# Fitting a helical minibinder to a bacterial cupin

The target was a bacterial cupin type-2 domain-containing protein, a member of a family known for its β-barrel fold. The site lay mostly on β-strands, with a few loop residues alongside, and included both nonpolar and charged side chains.

Target sequence: MGDTSVKKVESRHSPKGEMGQKYLASGVRLSMRLWEDEPPGEPAPATARDYETVGFVLKGRAELHLEGQVILLNPGDSWLVPRGSSHTYKVLETFSAVEATSPPAAVHGRDEGKDAGTKPPAKA

Starting minibinder, 79 residues: GETVLERFARRGREFYEEALRRLEESGASEDDEEAIIALLFAAAFAAAAEALERGVDLSEVSDETLERMMDRMERFMNQ

Computed backbone of the complex, before any changes:
């Protein structure tokens, strides 16, 4: 269930910081991820996630493999991965892009060891 | 005047504010899939603008790509 094709930005300038608060003004919880110069390679095994993802391609090229279709992503393109759809990416040329998810990926993809006993956090 | 990157950042903020306005006008309806998707795209666009302004190592993004992204977002928001 992990995201093996996406690098996280570890800087203080992460969109999750103060800027993340701005983008949640309506009470909608979002998370952001950055593909930062991901090198070409073989796709990770396909996965399906409990959230919807949208993205914009900044540089490079990749294939989105989505429910058996192959969709080419070029600079300036955008894409959508519906919640629950089986997908993976194959980077063709060093790839940079930004993603936003709803609900936040951190609730599902990074929630390791959490969820012990309070309430169902999957609602997040 | 305004550089393409500066315009990209300004438009990103404008798209995000418009997407929020639409969601509020819809009553923050749980069923307004179009409004939620628009907000996600606007948020991703705004995040890209912020990353580029902060000098993340994305200096190779061309003005042409930025203009294409703005045009795509404009068309999306006008549907």
């Amino acid at each position: 269930m992990g995201d093996t094709s996406v690098k996280k930005v570890e800087s203080r300038h992460s969109p999750k910081g103060e800027m993340g608060q701005k983008y949640l003004a309506s009470g909608v919880r979002l998370s952001m991820r950055l593909w930062e110069d991901e090198p070409p390679g073989e796709p990770a095994p396909a996965t399906a996630r409990d959230y919807e993802t949208v993205g914009f391609v900044l540089k490079g090229r990749a294939e989105l493999h989505l429910e058996g279709q192959v969709i080419l992503l070029n600079p300036g393109d955008s894409w959508l991965v519906p919640r629950g759809s089986s997908h993976t990416y194959k980077v063709l040329e060093t790839f940079s892009a930004v993603e936003a998810t709803s609900p936040p990926a951190a609730v599902h993809g990074r929630d390791e060891g959490k969820d012990a006993g309070t309430k169902p956090p999957a609602k997040a | 005047g305004e550089t393409v990157l500066e315009r990209f950042a300004r438009r990103g903020r404008e798209f995000y504010e418009e997407a929020l306005r639409r969601l509020e006008e819809s009553g923050a309806s749980e069923d307004d899939e179009e409004a939620i998707i628009a907000l996600l795209f606007a948020a991703a666009f705004a995040a890209a603008a912020e990353a580029l302004e902060r000098g993340v190592d994305l200096s190779e993004v061309s003005d042409e790509t930025l203009e294409r992204m703005m045009d795509r977002m404009e068309r999306f928001m006008n549907q």

Every structure and effect described here was predicted by computation and assessed at the binding interface, not measured. At each step, a script introduced mutations into the working design, meaning the best binder found up to that point. Residues belong to the binder unless identified as the target's.

## Helix 2, helix 3 and the loops

Step 1 applied F41D+D57S, replacing an aromatic residue in helix 2 and an acidic one in the following loop. The starting design could not be placed reliably on the target, so none of its residues had assignable contacts. On evaluation, the variant was predicted to be a looser binder than the starting design, and it was discarded. Its placement was also uncertain. Exchanging a ring for a carboxylate may have removed useful nonpolar surface, but the two mutations were not separated.

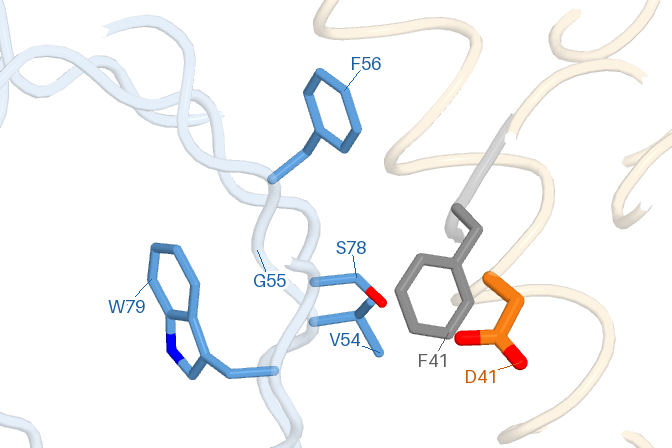
F41D is shown with the old side chain in gray, the new one in orange, and target residues including Val54, Phe56 and Trp79 in blue. The close-ups each come from a single predicted structure, whose polar contacts are dashed; some don't hold up in repeat predictions, and the text doesn't count them.

Step 2, L40V+R68F, shortened Leu40 in helix 2 and exchanged the charged Arg68 in helix 3 for an aromatic residue. Predicted binding by this variant trailed that of the working design. No dependable complex emerged to explain the result, although β-branched valine generally suits a helix less well than leucine does.

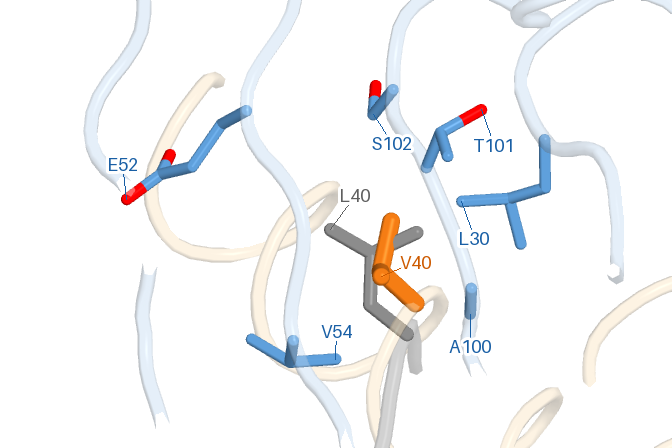
L40V is shown with target Leu30, Glu52, Val54 and Ala100 through Ser102.

Step 3, F45R+R68E, put a positive charge in place of Phe45 in helix 2 and reversed the charge of Arg68. Scoring the pair suggested poorer binding to the target. With the binder's position still unresolved, the loss could not be traced to either substitution.

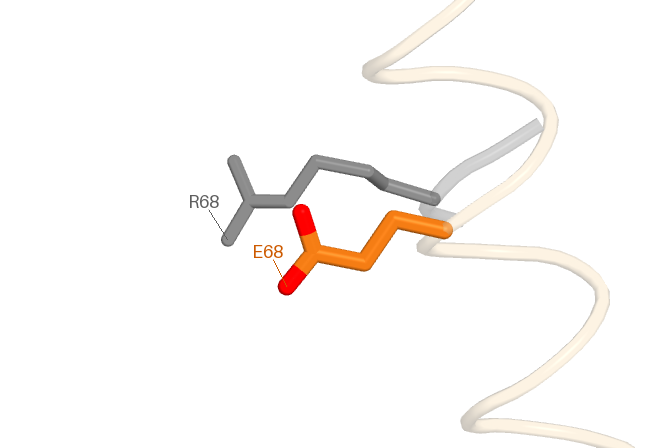
R68E is shown with the old binder laid onto the new pose and no target residue near enough to draw.

Step 4, E60H+R72S, removed the charges of Glu60 in the loop and Arg72 in helix 3. Carrying these mutations, the binder was predicted to be impaired relative to the working design. It too lacked a settled position, so there were no contacts to account for the decline.

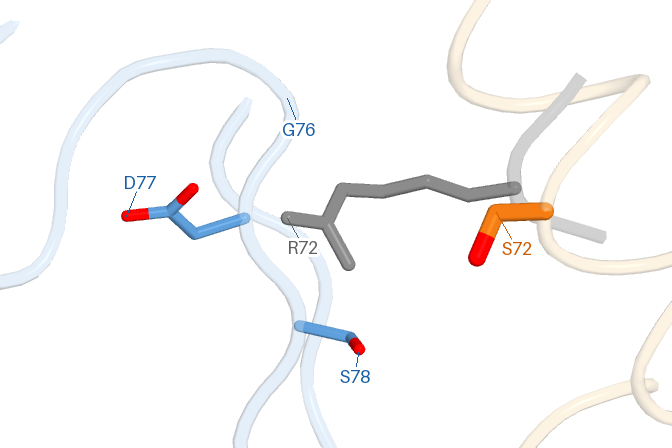
R72S is shown beside target Gly76, Asp77 and Ser78.

Step 5, L39V+A48S, altered Leu39 and Ala48, both in helix 2. If these mutations were applied, binding was expected to go down. The complex remained undefined. Each new residue favors a helix less than the one it replaced, so a less stable helix 2 was one possible cause.

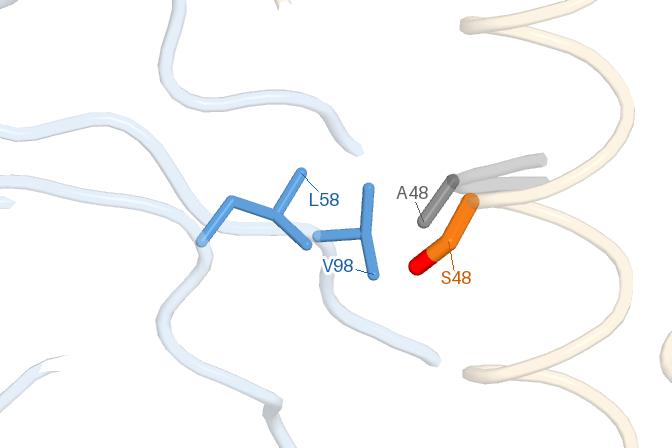
A48S is shown with target Leu58 and Val98.

Step 6, D57E+E60V, lengthened the acidic Asp57 and made Glu60 nonpolar, both in the loop between helices 2 and 3. The resulting design was modelled as a weaker binder than the working design. Once more, there was no trustworthy arrangement from which to read a reason.

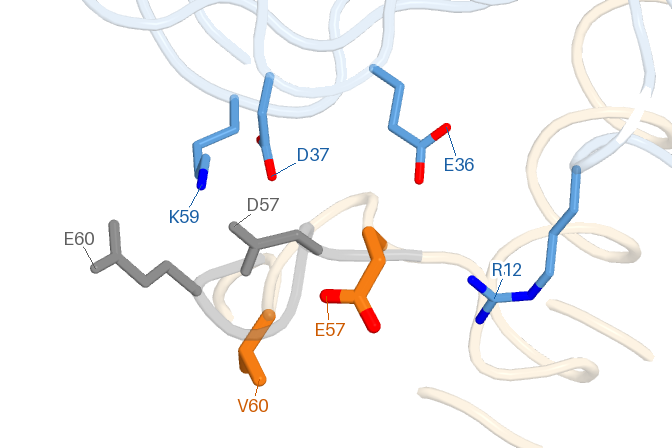
D57E+E60V is shown with target Arg12, Glu36, Asp37 and Lys59.

Step 7, F41V+R54G, trimmed Phe41 and removed the side chain of Arg54 near the end of helix 2. Computed binding by the variant fell behind that of the working design, and its placement stayed unclear. Both variants lacking Phe41 had now fared worse, hinting that the ring was useful, although glycine could also have loosened the helix.

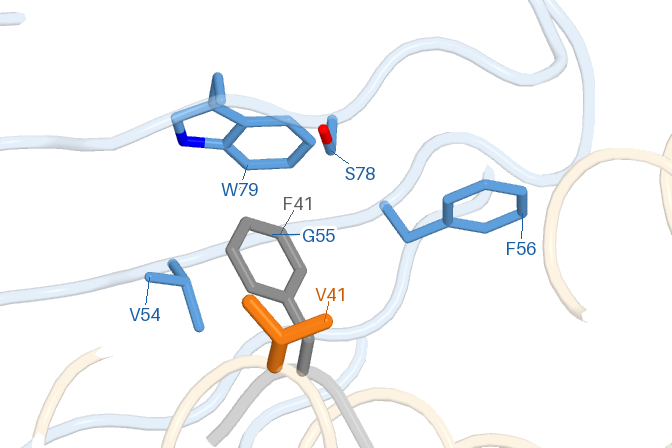
F41V is shown with target Val54, Gly55, Phe56, Ser78 and Trp79.

Step 8, A43M+A48E, replaced the small Ala43 and Ala48 of helix 2 with longer side chains, one nonpolar and one acidic. Scoring pointed to weaker predicted binding, so the starting sequence remained the working design. Added bulk or charge might have hindered a close approach, but no reliable contacts supported that idea.

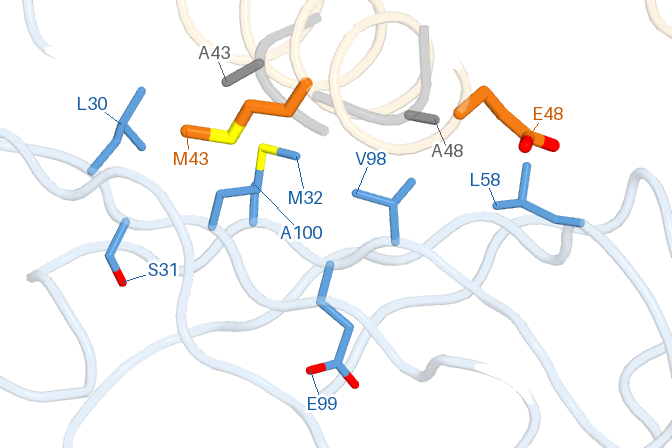
A43M+A48E is shown with target residues including Leu30, Met32, Leu58 and Val98.

Step 9, A28G+I36E+D57S, changed the loop residues Ala28 and Asp57 along with Ile36 in helix 2, none of which had a known partner. With these mutations, the binder showed improved predicted binding and became the working design. It now took a definite position on the target. Ser57 grazed target Glu36 and Asp37, while the binder's Gly28 and Glu36 made no consistent contact.

Removing a negative charge near two target carboxylates plausibly relieved repulsion, which the glutamate of step 6 would have preserved. However, D57S had also been part of the unsuccessful step 1, where F41D may have outweighed it, and it was never tested alone.

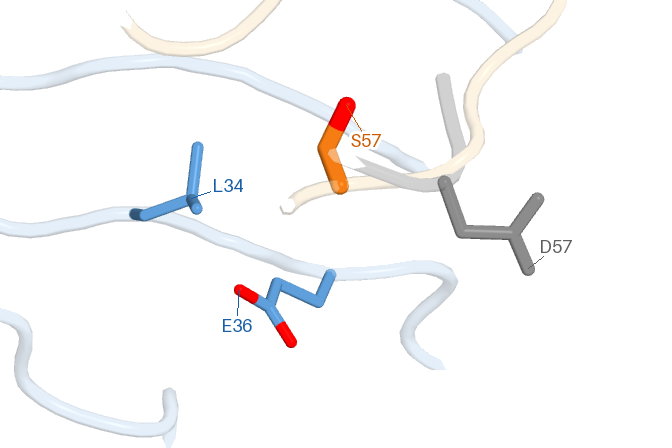
D57S is shown near target Leu34 and Glu36, with the old binder laid onto the new pose.

## Around target Phe56, Lys59 and Gly76

Step 10 applied L5R+R72N. Leu5 in helix 1 had no regular partner, whereas Arg72 lay against target Asp77 and Ser78 and formed a salt bridge with the aspartate. With the pair applied, binding was predicted to rise, and both mutations were kept.

Arg5 made no lasting contact, but Asn72 hydrogen-bonded to the backbone of target Gly76. The binder also shifted, bringing Leu39 against target Val28 and Val61 against target Lys59. The shorter side chain at position 72 may have allowed better overall seating, although a contribution from Arg5 could not be excluded. Giving up a salt bridge was thus compatible with a better predicted interface.

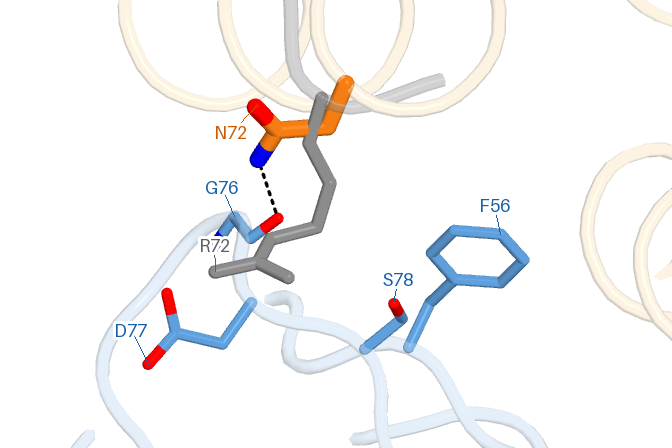
R72N is shown with target Phe56, Gly76, Asp77 and Ser78.

Step 11 applied F45M+E60S. Phe45 had rested on target Phe56, and Glu60 had formed a salt bridge with target Lys59. The evaluation predicted a tighter binder than the working design, and the variant was carried forward.

Met45 kept the contact with target Phe56, Ser60 hydrogen-bonded to target Lys59, and Ser57 gained a hydrogen bond to target Glu36. Flexible methionine may have fitted the target's ring more easily, or the smaller serine may have let the loop settle.

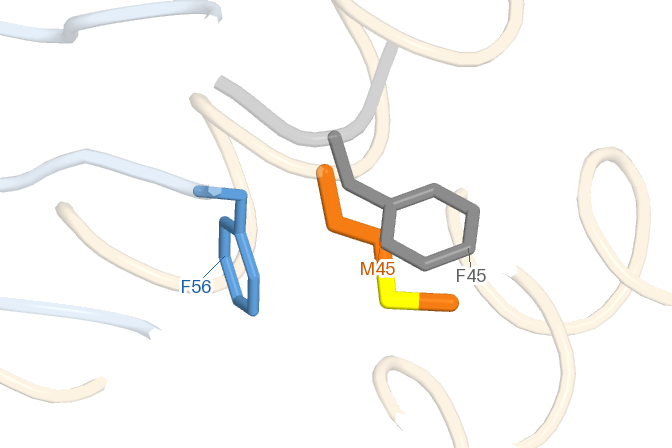
F45M is shown with target Phe56.

Step 12 applied L20E+T65V. Leu20 in helix 1 had touched target Ser26, while Thr65 in helix 3 had lain against target Leu58 and Pro75. Modelled binding by the variant fell short of that of the working design, and the pair was dropped.

Glu20 had no stable contact, and Val65 met target Phe56 and Pro75. As the binder moved, Leu39 reached target Leu30 and Leu40 reached target Glu52, but Phe41 left target Trp79 and Asn72 lost its hydrogen bond to target Gly76. The new packing apparently did not repay the losses across the three helices.

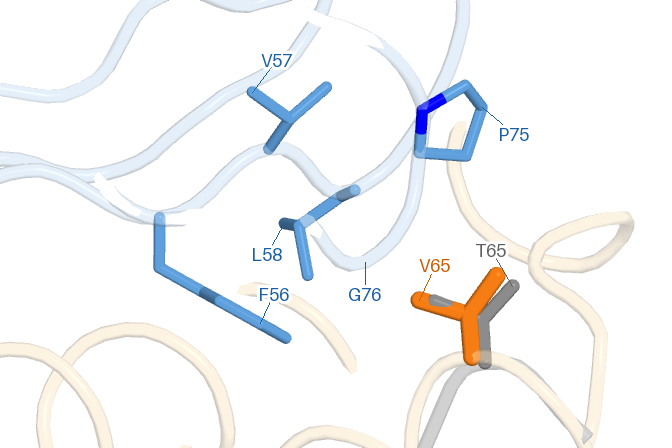
T65V is shown with target residues including Phe56, Leu58 and Pro75, with the old binder laid onto the new pose.

## Helices 1 and 2 and the target's strands

Step 13, E36I+A38L, restored the original isoleucine at position 36 and enlarged Ala38. Neither of the outgoing helix 2 residues had engaged the target consistently. Scoring the pair suggested better binding, and it entered the working design.

Ile36 nestled against target Val28 and Leu39 gained contact with target Leu30, while Leu38 found no regular partner. A branched hydrocarbon probably suited this nonpolar patch better than glutamate did. Step 9 may therefore have succeeded despite I36E, since a favorable combination can contain an unhelpful mutation.

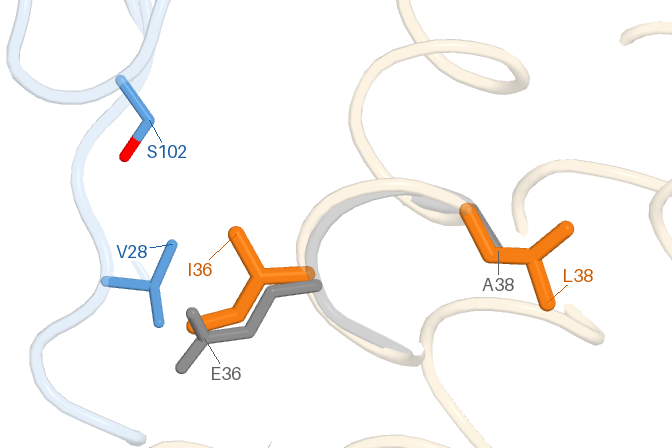
E36I+A38L is shown with target Val28 and Ser102, with the old binder laid onto the new pose.

Step 14 applied E24Y+L40D. Glu24 in helix 1 had no persistent contact, while Leu40 sat among target Leu30, Val54, Ala100, Thr101 and Ser102. Carrying the pair, the binder was predicted to be severely impaired, and the working design stayed as it was.

The variant could no longer be placed reliably. Aspartate was the likelier cause, because moving a carboxylate from water into largely nonpolar surroundings is costly, though Tyr24 was not tested separately.

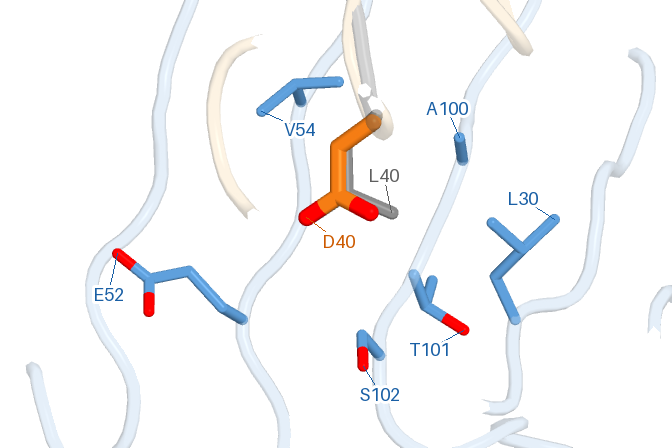
L40D is shown with target residues including Leu30, Glu52, Val54 and Ala100, with the variant laid onto the earlier design's pose.

Step 15, G12A+F15W, enlarged Gly12 and Phe15, two helix 1 residues without sustained target contact. If both were changed, binding was expected to increase, and the variant became the working design.

Neither new residue engaged the target steadily. Elsewhere, Ile37 gained contact with target Leu80 and Ala47 with target Val98, while Phe41 lost contact with target Trp79. The benefit was presumably indirect: alanine favors a helix more than glycine does, and tryptophan may have adjusted how the helices fitted together.

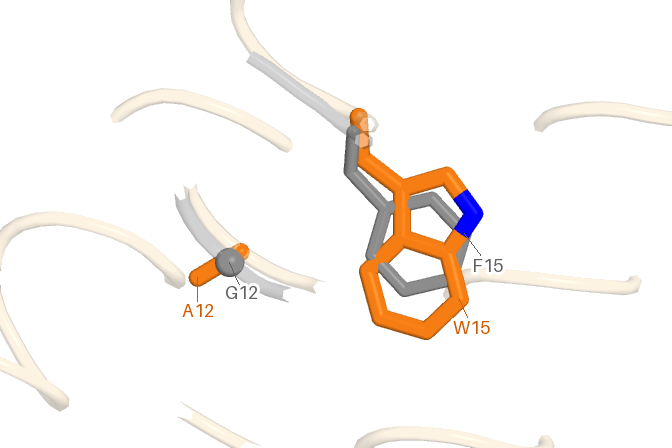
G12A+F15W is shown with no target residue close enough to draw.

Step 16 applied E24L+L39S+L40S. Glu24 now brushed target Ala25 and Ser26, Leu39 lay on target Leu30, and Leu40 retained its cluster of partners around target Val54 and Ala100. The resulting design was predicted to be a far looser binder than the working design and was rejected.

It had no dependable position on the target. Two small, polar serines probably could not cover the surface that the leucines had buried. Valine, aspartate and serine at position 40 had all accompanied losses, consistent with a need for leucine's size and nonpolar character, although each came with other mutations.

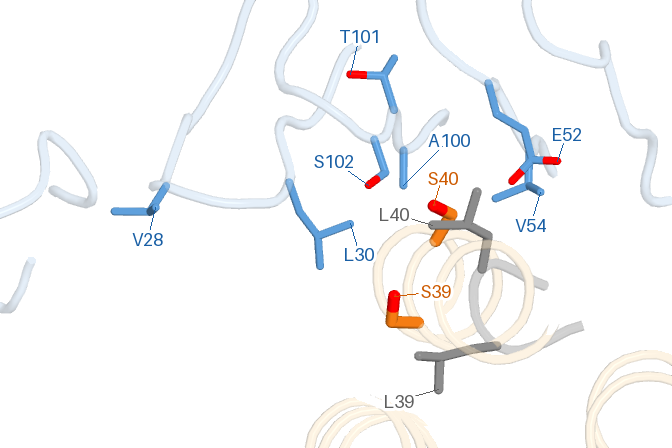
L39S+L40S is shown with target residues including Val28, Leu30, Val54 and Ala100.

## The interface as a whole

The best design came from step 15 and carried L5R+G12A+F15W+A28G+A38L+F45M+D57S+E60S+R72N relative to the start. Its predicted binding was far better than that of the starting design, and its interface was modelled with confidence.

Final sequence: GETVRERFARRAREWYEEALRRLEESGGSEDDEEAIILLLFAAAMAAAAEALERGVSLSSVSDETLERMMDNMERFMNQ

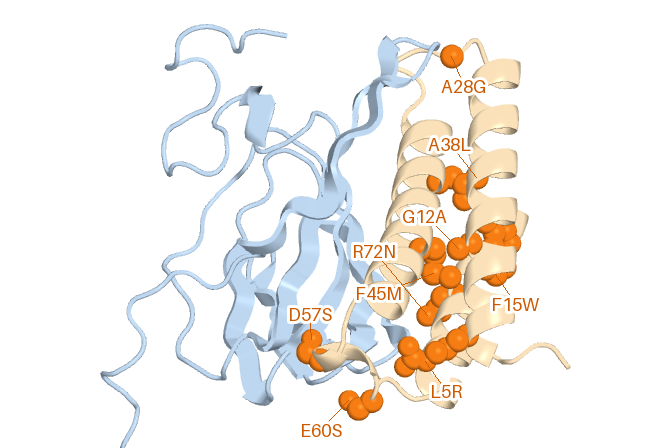
The final complex is shown with the target in pale blue, the binder in pale orange and the side chains that differ from the start as orange spheres.

The predictions favored a nonpolar face on helix 2, laid across the target's strands. Branched side chains at Ile36, Ile37, Leu39 and Leu40 together covered target Val28, Leu30, Val54 and Leu80, while the large Phe41 and flexible Met45 met target Phe56. Small alanines at positions 43, 44, 47 and 48 fitted against a surface that included target Met32, Phe56 and Val98.

The other helices extended this face, although most of their contacts were not tested by mutation. Tyr16, Leu20 and Leu23 met target Lys22, Leu24 and Val28, respectively, and Met69 and Phe76 converged on target Phe56. Toward the edges, the favored designs carried compact, neutral polar residues: Ser57 hydrogen-bonded to target Glu36, Asn72 bonded to the backbone of target Gly76, and Thr65 rested on target Leu58 and Pro75. Ala12 and Trp15 may have provided support from within the binder.

Because mutations always came in groups, the lessons for single positions remained inferences. The predictions argued most strongly against charged or small polar residues at position 40. More tentatively, they favored keeping Leu20, Leu39 and Phe41, leaving positions 43 and 48 as alanine, and avoiding acidic side chains at position 36, beside target Val28, and at position 57, beside the target's own carboxylates.